# Side-chain changes in a minibinder against a bacterial DUF1993 domain-containing protein

The binder covered a mostly helical surface of its target, a bacterial DUF1993 domain-containing protein, where nonpolar side chains lay among arginines, serines and glutamates.

Target sequence: MSITLYEASVPALNRMLRSLGHLLQQGALHAQREGLRPGALLEKRLAPDMFPLARQVEIVVSGAKGCGARLSGRLAPEDTSWELAVFNRGDTASFGPLPTSFEQLQGLVEEALVQLRSLSPGEIAAGPTSISVAKRGEVRHFETHSFVLDYVLPNLYFHVTVVYALLRAAGVPLGKKDFEGAPAYRLQVTPLRQD

Starting sequence of the 82-residue minibinder: MTPAERRRRERRLRILIGKLFVRYTREFGISPEYDALDEAVMMARDLDAVRAALADFEAFLARRPRSRRMLERALRRFRRER

A model of the two together, with the target as the first chain:
């Protein structure tokens, strides 16, 4: 009774991308209700040396797509495109023009969801047993399960949390459930005991 | 059908499902039943399992005429790809 690589990766990526899409939708609604230009939210940062919200979204999208592409063996080992970067914004990472609308960012999330859906359990199971990722003049070599569990997922959760935090701090009416997505649990209500 | 042809057909169907699910979610949101259907497709191990999961989703939409009408093009494509 063990969890497969697919079960540890694609559903988890899918869940966080869906949550990210939901967060963006709530941000867009808030901006509209408050008469804010999109930049008022999309350009916010937690600190001057941290990427703005729009870039945080792009990092999540590229990380999710890049993870799937690497796990399936679809990506050439030497690929350095920013569109498939996996949290390695060293000398090989670059960005295009900063996204200026929530619609643009939502489209990126949706594209990633479709691409992840194209992956099958068999394809992932037959994929590479090791992953190499370049960063700032070094190459990081992972066993594939460690790449997912100890690198991709922690980074994914970190960046989605930053998006959540930026939106919440800006007044978007969010709670923890907006981050978590649909309950991963079954609810059982027990009557209170009288003693 | 050869194994390679089955894998190509499976990949195409999974892509169509992804587009269907994204459109549904954007317009109608999600629910526990929708999440179960989504997971069934993701966890499907072969073409036949994908087809079965899609049939369940099509039945789900049959109970929701507005959703079905919006997604009609994708549903027609699903039927051709089976």

On the binder's first helix, R14, I15, K19, F21 and V22 lay along the target stretch from E110 to S120, and R26 formed a salt bridge with target E110. On its second helix, D35 and D38 paired with target arginines, while M42 and M43 met target Y6. All structures and binding effects described here were computational estimates, which only experiments could confirm. Each candidate was made from and compared with the best design at that point, called the parent sequence.

## Candidate 1: I to H at position 17, I to W at position 30, A to E at position 49

With these three changes, the modelled interface improved. In a binder loop, I30 had only grazed target R18 and A182, whereas the larger W30 rested against G181 and A182. Binder H17, like the isoleucine before it, brushed target R117, and position 49 in the third helix made no lasting contact.

Binder F21 and V22 gained packing against target R18 and V114, respectively, although binder D38 lost its bonds to target N14 and R18. No single change could be credited, and all three entered the parent sequence.

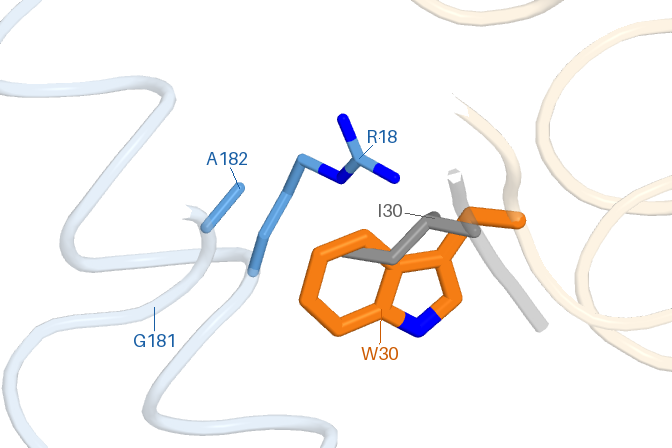
I to W at position 30, with the old side chain in gray, the new one in orange, and target R18, G181 and A182 in blue. Dashes in these pictures mark polar contacts in a single prediction; the text follows the consensus of the predictions, so the two can differ.

## Candidate 2: W to Y at position 30

Tyrosine left the modelled interface essentially unchanged. Its ring lay against target R18 instead of G181 and A182, suggesting that one contact made up for the others. The parent sequence kept W30.

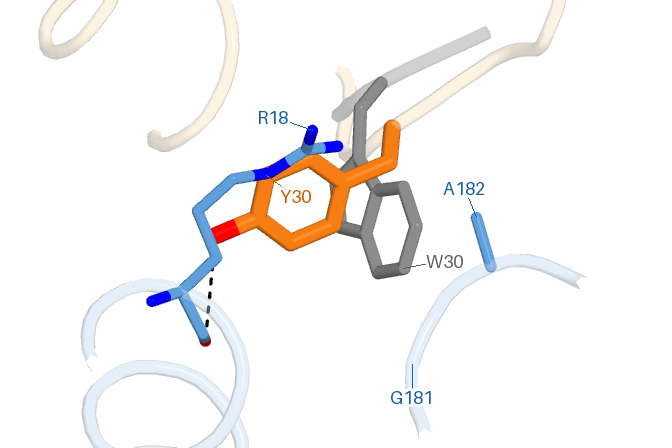
W to Y at position 30, beside target R18, G181 and A182.

## Candidate 3: G to A at position 18, E to R at position 27, M to Y at position 42

The modelled interface deteriorated sharply, and the changes were dropped. In the binder's first helix, A18 added packing against target V114 and R117, while position 27 stayed out of contact. Binder Y42 kept methionine's backbone hydrogen bond to target Y6, touched P11 and hydrogen-bonded to R18. However, binder R14, V22 and M43 lost their respective contacts with target S118, V114 and Y6, so the added bulk may have disturbed the wider fit.

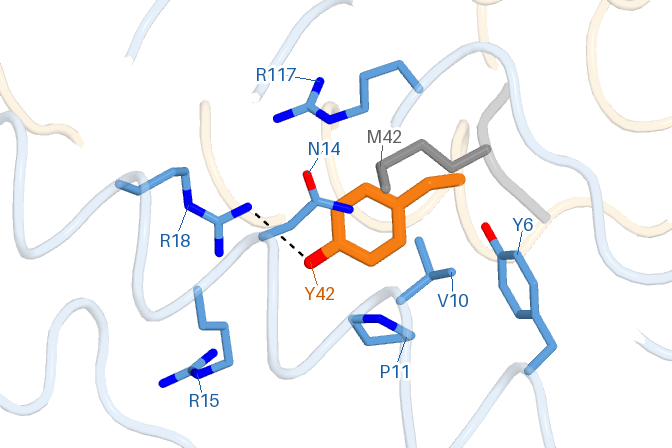
M to Y at position 42, among target residues including Y6, P11, N14, R18 and R117.

## Candidate 4: M to Y at position 42

On its own, this change also made the modelled interface deteriorate sharply. The ring reached target P11 but gave up methionine's packing against R117, and binder R14 came away from target S118 and S120. A flexible methionine probably fitted between target N14 and R117 better than a rigid ring, and M42 was retained.

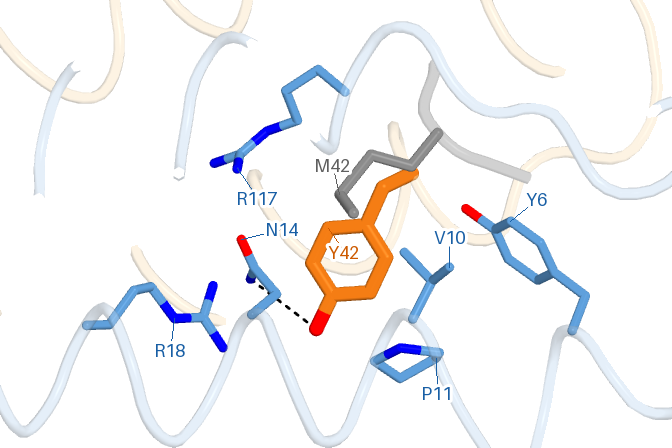
M to Y at position 42, with target Y6, V10, P11, N14, R18 and R117.

## Candidate 5: F to G at position 21, T to K at position 25, D to K at position 38

The modelled interface deteriorated severely, and the binder could not be placed reliably. In the parent sequence, F21 had leaned on target R18 and R117, T25 had grazed R18, and D38 had paired with R117. Removing the ring while putting lysines near these arginines plausibly exchanged packing and attraction for repulsion. None of the changes was kept.

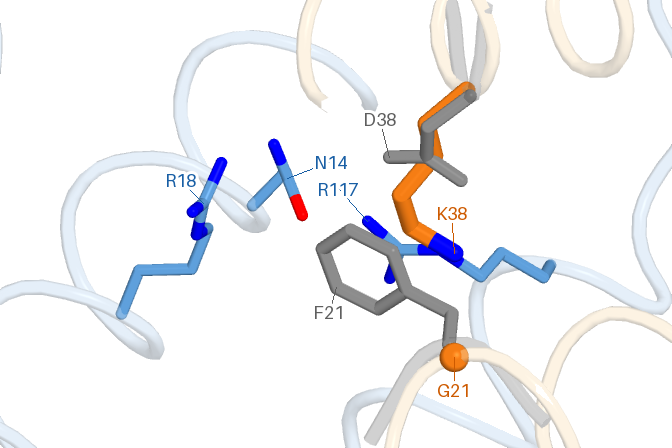
D to K at position 38 and F to G at position 21, overlaid on the parent pose near target N14, R18 and R117.

## Candidate 6: E to D at position 10, D to G at position 35, D to F at position 38

This combination caused a large deterioration of the modelled interface, left its geometry uncertain and was discarded. Binder E10 had only skimmed target S120, but D35 and D38 had formed salt bridges with target R18 and R117. Losing both carboxylates was a likely cause, and glycine may also have loosened the second helix, though these effects were not separated.

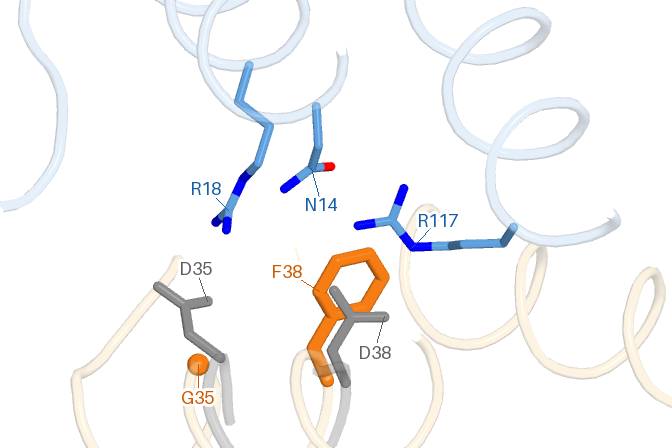
D to F at position 38 and D to G at position 35, overlaid on the parent pose near target N14, R18 and R117.

## Candidate 7: E to L at position 10

With leucine here, the modelled interface deteriorated. Glutamate's faint contact with target S120 disappeared, and binder R14 moved from target S118 and S120 to hydrogen-bond with Y6 and the R117 backbone. Binder F21 also lost its packing against target R117. E10, which was retained, seemed to act indirectly, perhaps by positioning R14 one helical turn away.

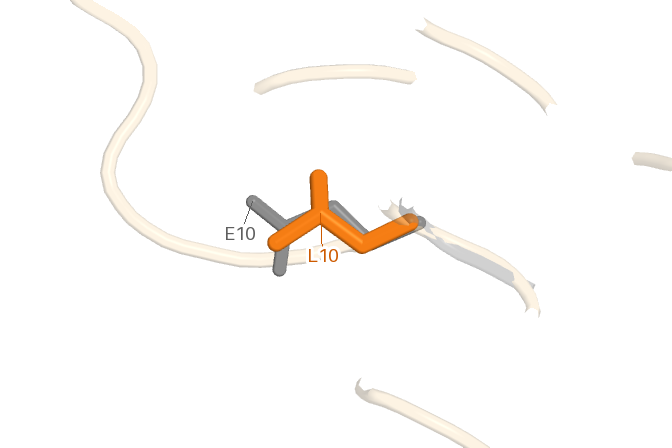
E to L at position 10, with the parent binder overlaid on the new pose and no target residue near enough to draw.

## Candidate 8: R to E at position 9

The modelled interface improved with this charge reversal. Neither side chain at this first-helix position touched the target consistently, although binder H17 now settled against target R117. Direct contacts did not explain the gain; less positive charge near an arginine-bearing surface was one possibility. E9 joined the parent sequence.

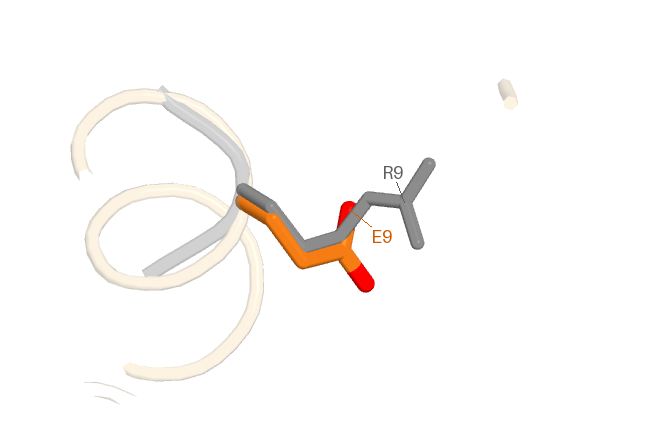
R to E at position 9, with no target residue near enough to draw.

## Candidate 9: F to E at position 21

Glutamate made the modelled interface deteriorate. It formed salt bridges with target R18 and R117, the residues phenylalanine had lain against, but kept packing only with R117. Arginine offers a flat face and a hydrocarbon stem as well as a charge, and covering these apparently mattered more here than adding ion pairs. F21 stayed.

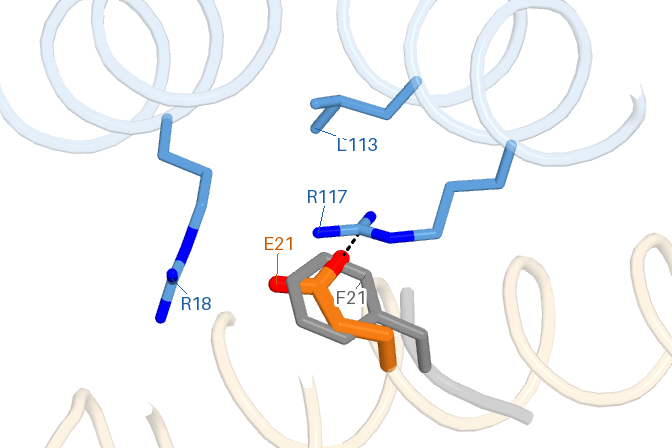
F to E at position 21, beside target R18, L113 and R117.

## Candidate 10: F to Y at position 21, V to A at position 22, W to T at position 30

The modelled interface deteriorated, and this set was not carried forward. Binder Y21 met target L113 and R117 but left R18, while T30 touched R18 in place of A182 and P183, tryptophan's partners in the current parent sequence. Binder A22 reached target E110 but no longer L113 or V114. That loss of nonpolar packing offered a plausible explanation, although it was not tested alone.

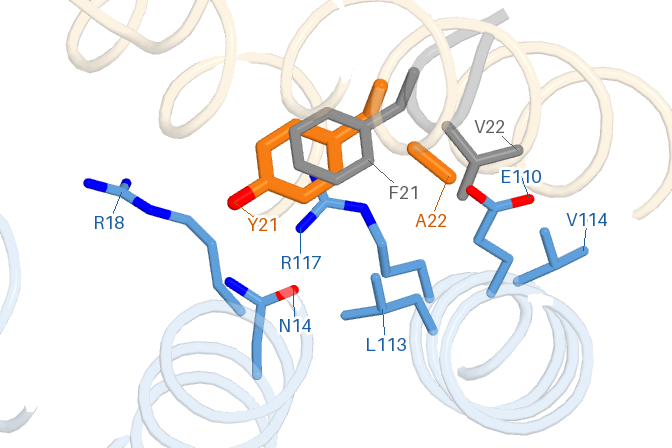
F to Y at position 21 and V to A at position 22, with target N14, R18, E110, L113, V114 and R117.

## Candidate 11: R to M at position 14, F to Q at position 21, W to D at position 30

A severe deterioration of the modelled interface followed, with no dependable binding geometry. The replaced binder residues had covered three target patches: S118 and S120, R18 and R117, and A182 and P183. Altering all three probably removed too much packing at once, and the parent sequence stood.

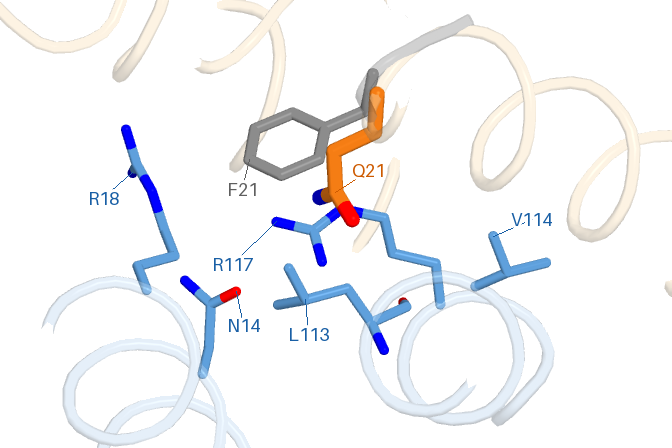
F to Q at position 21, overlaid on the parent pose near target N14, R18, L113, V114 and R117.

## Candidate 12: V to Y at position 22

The modelled interface deteriorated when tyrosine replaced valine. Binder Y22 hydrogen-bonded to target Q106 and still met E110 and L113, but lost V114. The salt bridge between binder R26 and target E110 also broke. The site appeared to suit the compact valine, which was kept.

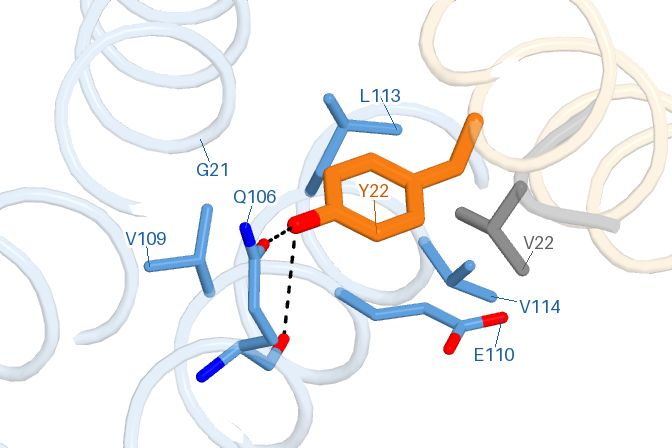
V to Y at position 22, among target residues including Q106, E110, L113 and V114.

## Candidate 13: W to V at position 30

With valine in the loop, the modelled interface held steady. Binder V30 only grazed target R18 and gave up the packing against A182 and P183, implying that those contacts were dispensable. W30 remained in the parent sequence.

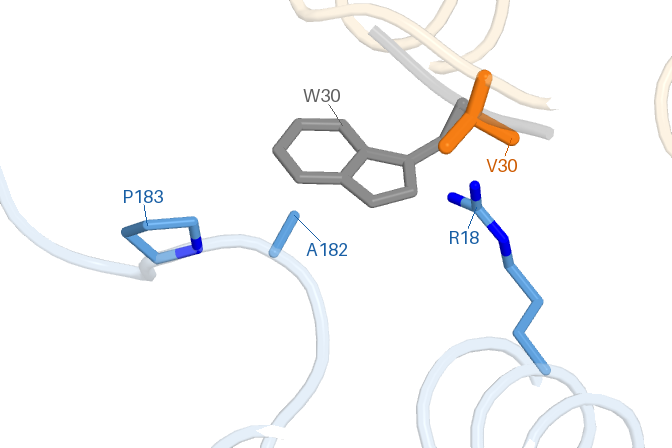
W to V at position 30, beside target R18, A182 and P183.

## Candidate 14: M to A at position 43

Shortening this side chain made little difference to the modelled interface. Methionine had rested on target Y6, whereas alanine merely brushed Y6 and P121. Binder M42 gained contact with target L116, which may have compensated. The change was not adopted.

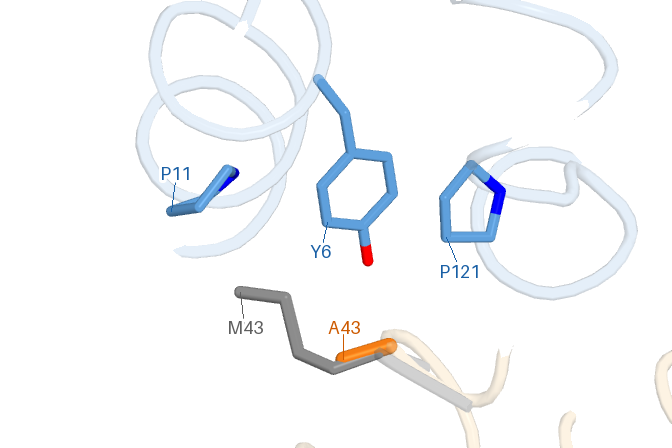
M to A at position 43, beside target Y6, P11 and P121.

## Candidate 15: E to K at position 10

Under this charge reversal, the modelled interface deteriorated sharply. Lysine grazed target P121 instead of S120, binder R14 again left target S118 and S120 for Y6, and binder H17 lost its packing against target R117. The penalty exceeded that of neutral leucine, consistent with a preference for negative charge here. E10 was kept.

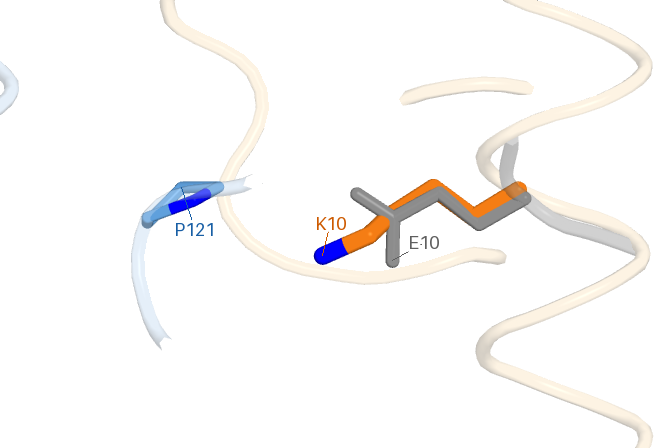
E to K at position 10 near target P121, with the parent binder overlaid on the new pose.

## Candidate 16: I to N at position 15, K to G at position 19, R to K at position 26

Together, these first-helix changes made the modelled interface deteriorate. Binder K26 preserved the salt bridge with target E110, but N15 and G19 scarcely reached target S118 and V114, against which their predecessors had packed. Reduced contact or a less stable helix could have been responsible, and the set was dropped.

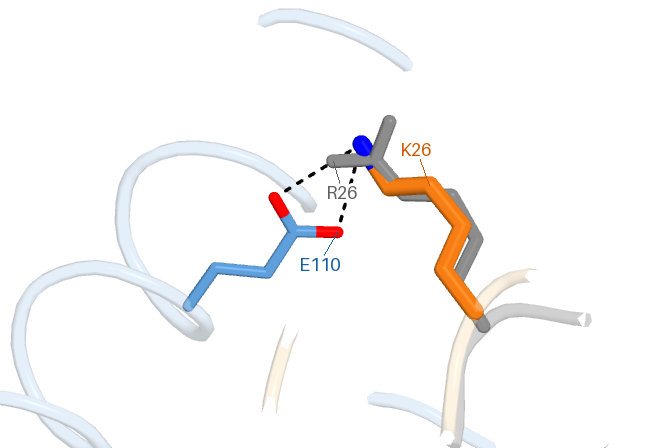
R to K at position 26, beside target E110.

## Candidate 17: R to Y at position 14, W to F at position 30, M to W at position 43

The modelled interface deteriorated greatly, and the binder shifted on the target. Binder Y14 met target S120 and P121 but not S118, F30 moved to target R18 and H22, and W43 left target Y6 for E7 and P11. Binder I15, K19 and F21 lost their respective contacts with target S118, V114 and R18. The new rings may have displaced the first helix, though none could be blamed individually, and none was retained.

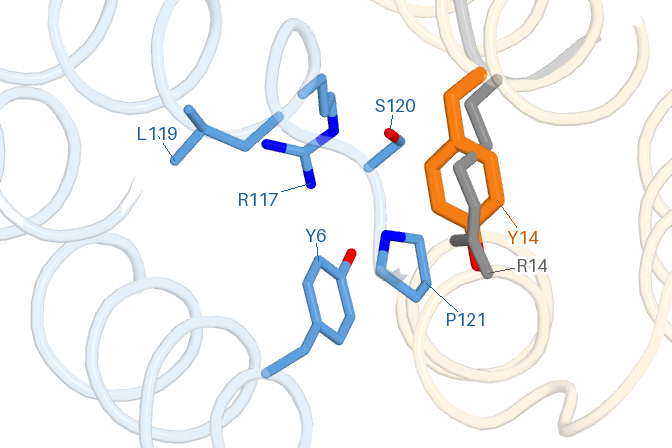
R to Y at position 14 near target Y6, R117, L119, S120 and P121, with the parent binder overlaid on the new pose.

## The resulting design

Candidate 8 was the best overall, carrying R to E at position 9, I to H at position 17, I to W at position 30 and A to E at position 49. Its modelled interface was greatly improved over the start and was predicted with confidence.

Final sequence: MTPAERRREERRLRILHGKLFVRYTREFGWSPEYDALDEAVMMARDLDEVRAALADFEAFLARRPRSRRMLERALRRFRRER

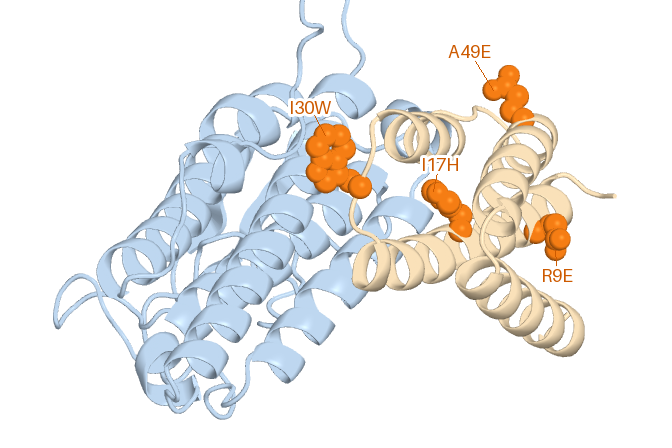
The whole final complex, with the target in pale blue, the binder in pale orange and side chains that differ from the start as orange spheres.

## What the predictions favored

On the binder's first helix, the predictions favored phenylalanine at position 21 against target R18 and R117, and a compact nonpolar residue at 22 against target L113 and V114. On the second, they favored flexible methionine at 42 beside target N14 and R117. Glutamates were preferred at binder positions 9 and 10 despite little direct contact.

Evidence from combined changes also supported keeping acidic residues at binder positions 35 and 38 opposite the target arginines, and binder R14, I15 and K19 along target V114 to S120. Binder position 30 tolerated tyrosine or valine, and 43 tolerated alanine. The predictions argued against tyrosine at 22 or 42, leucine and especially lysine at 10, and trading the ring at 21 for salt bridges.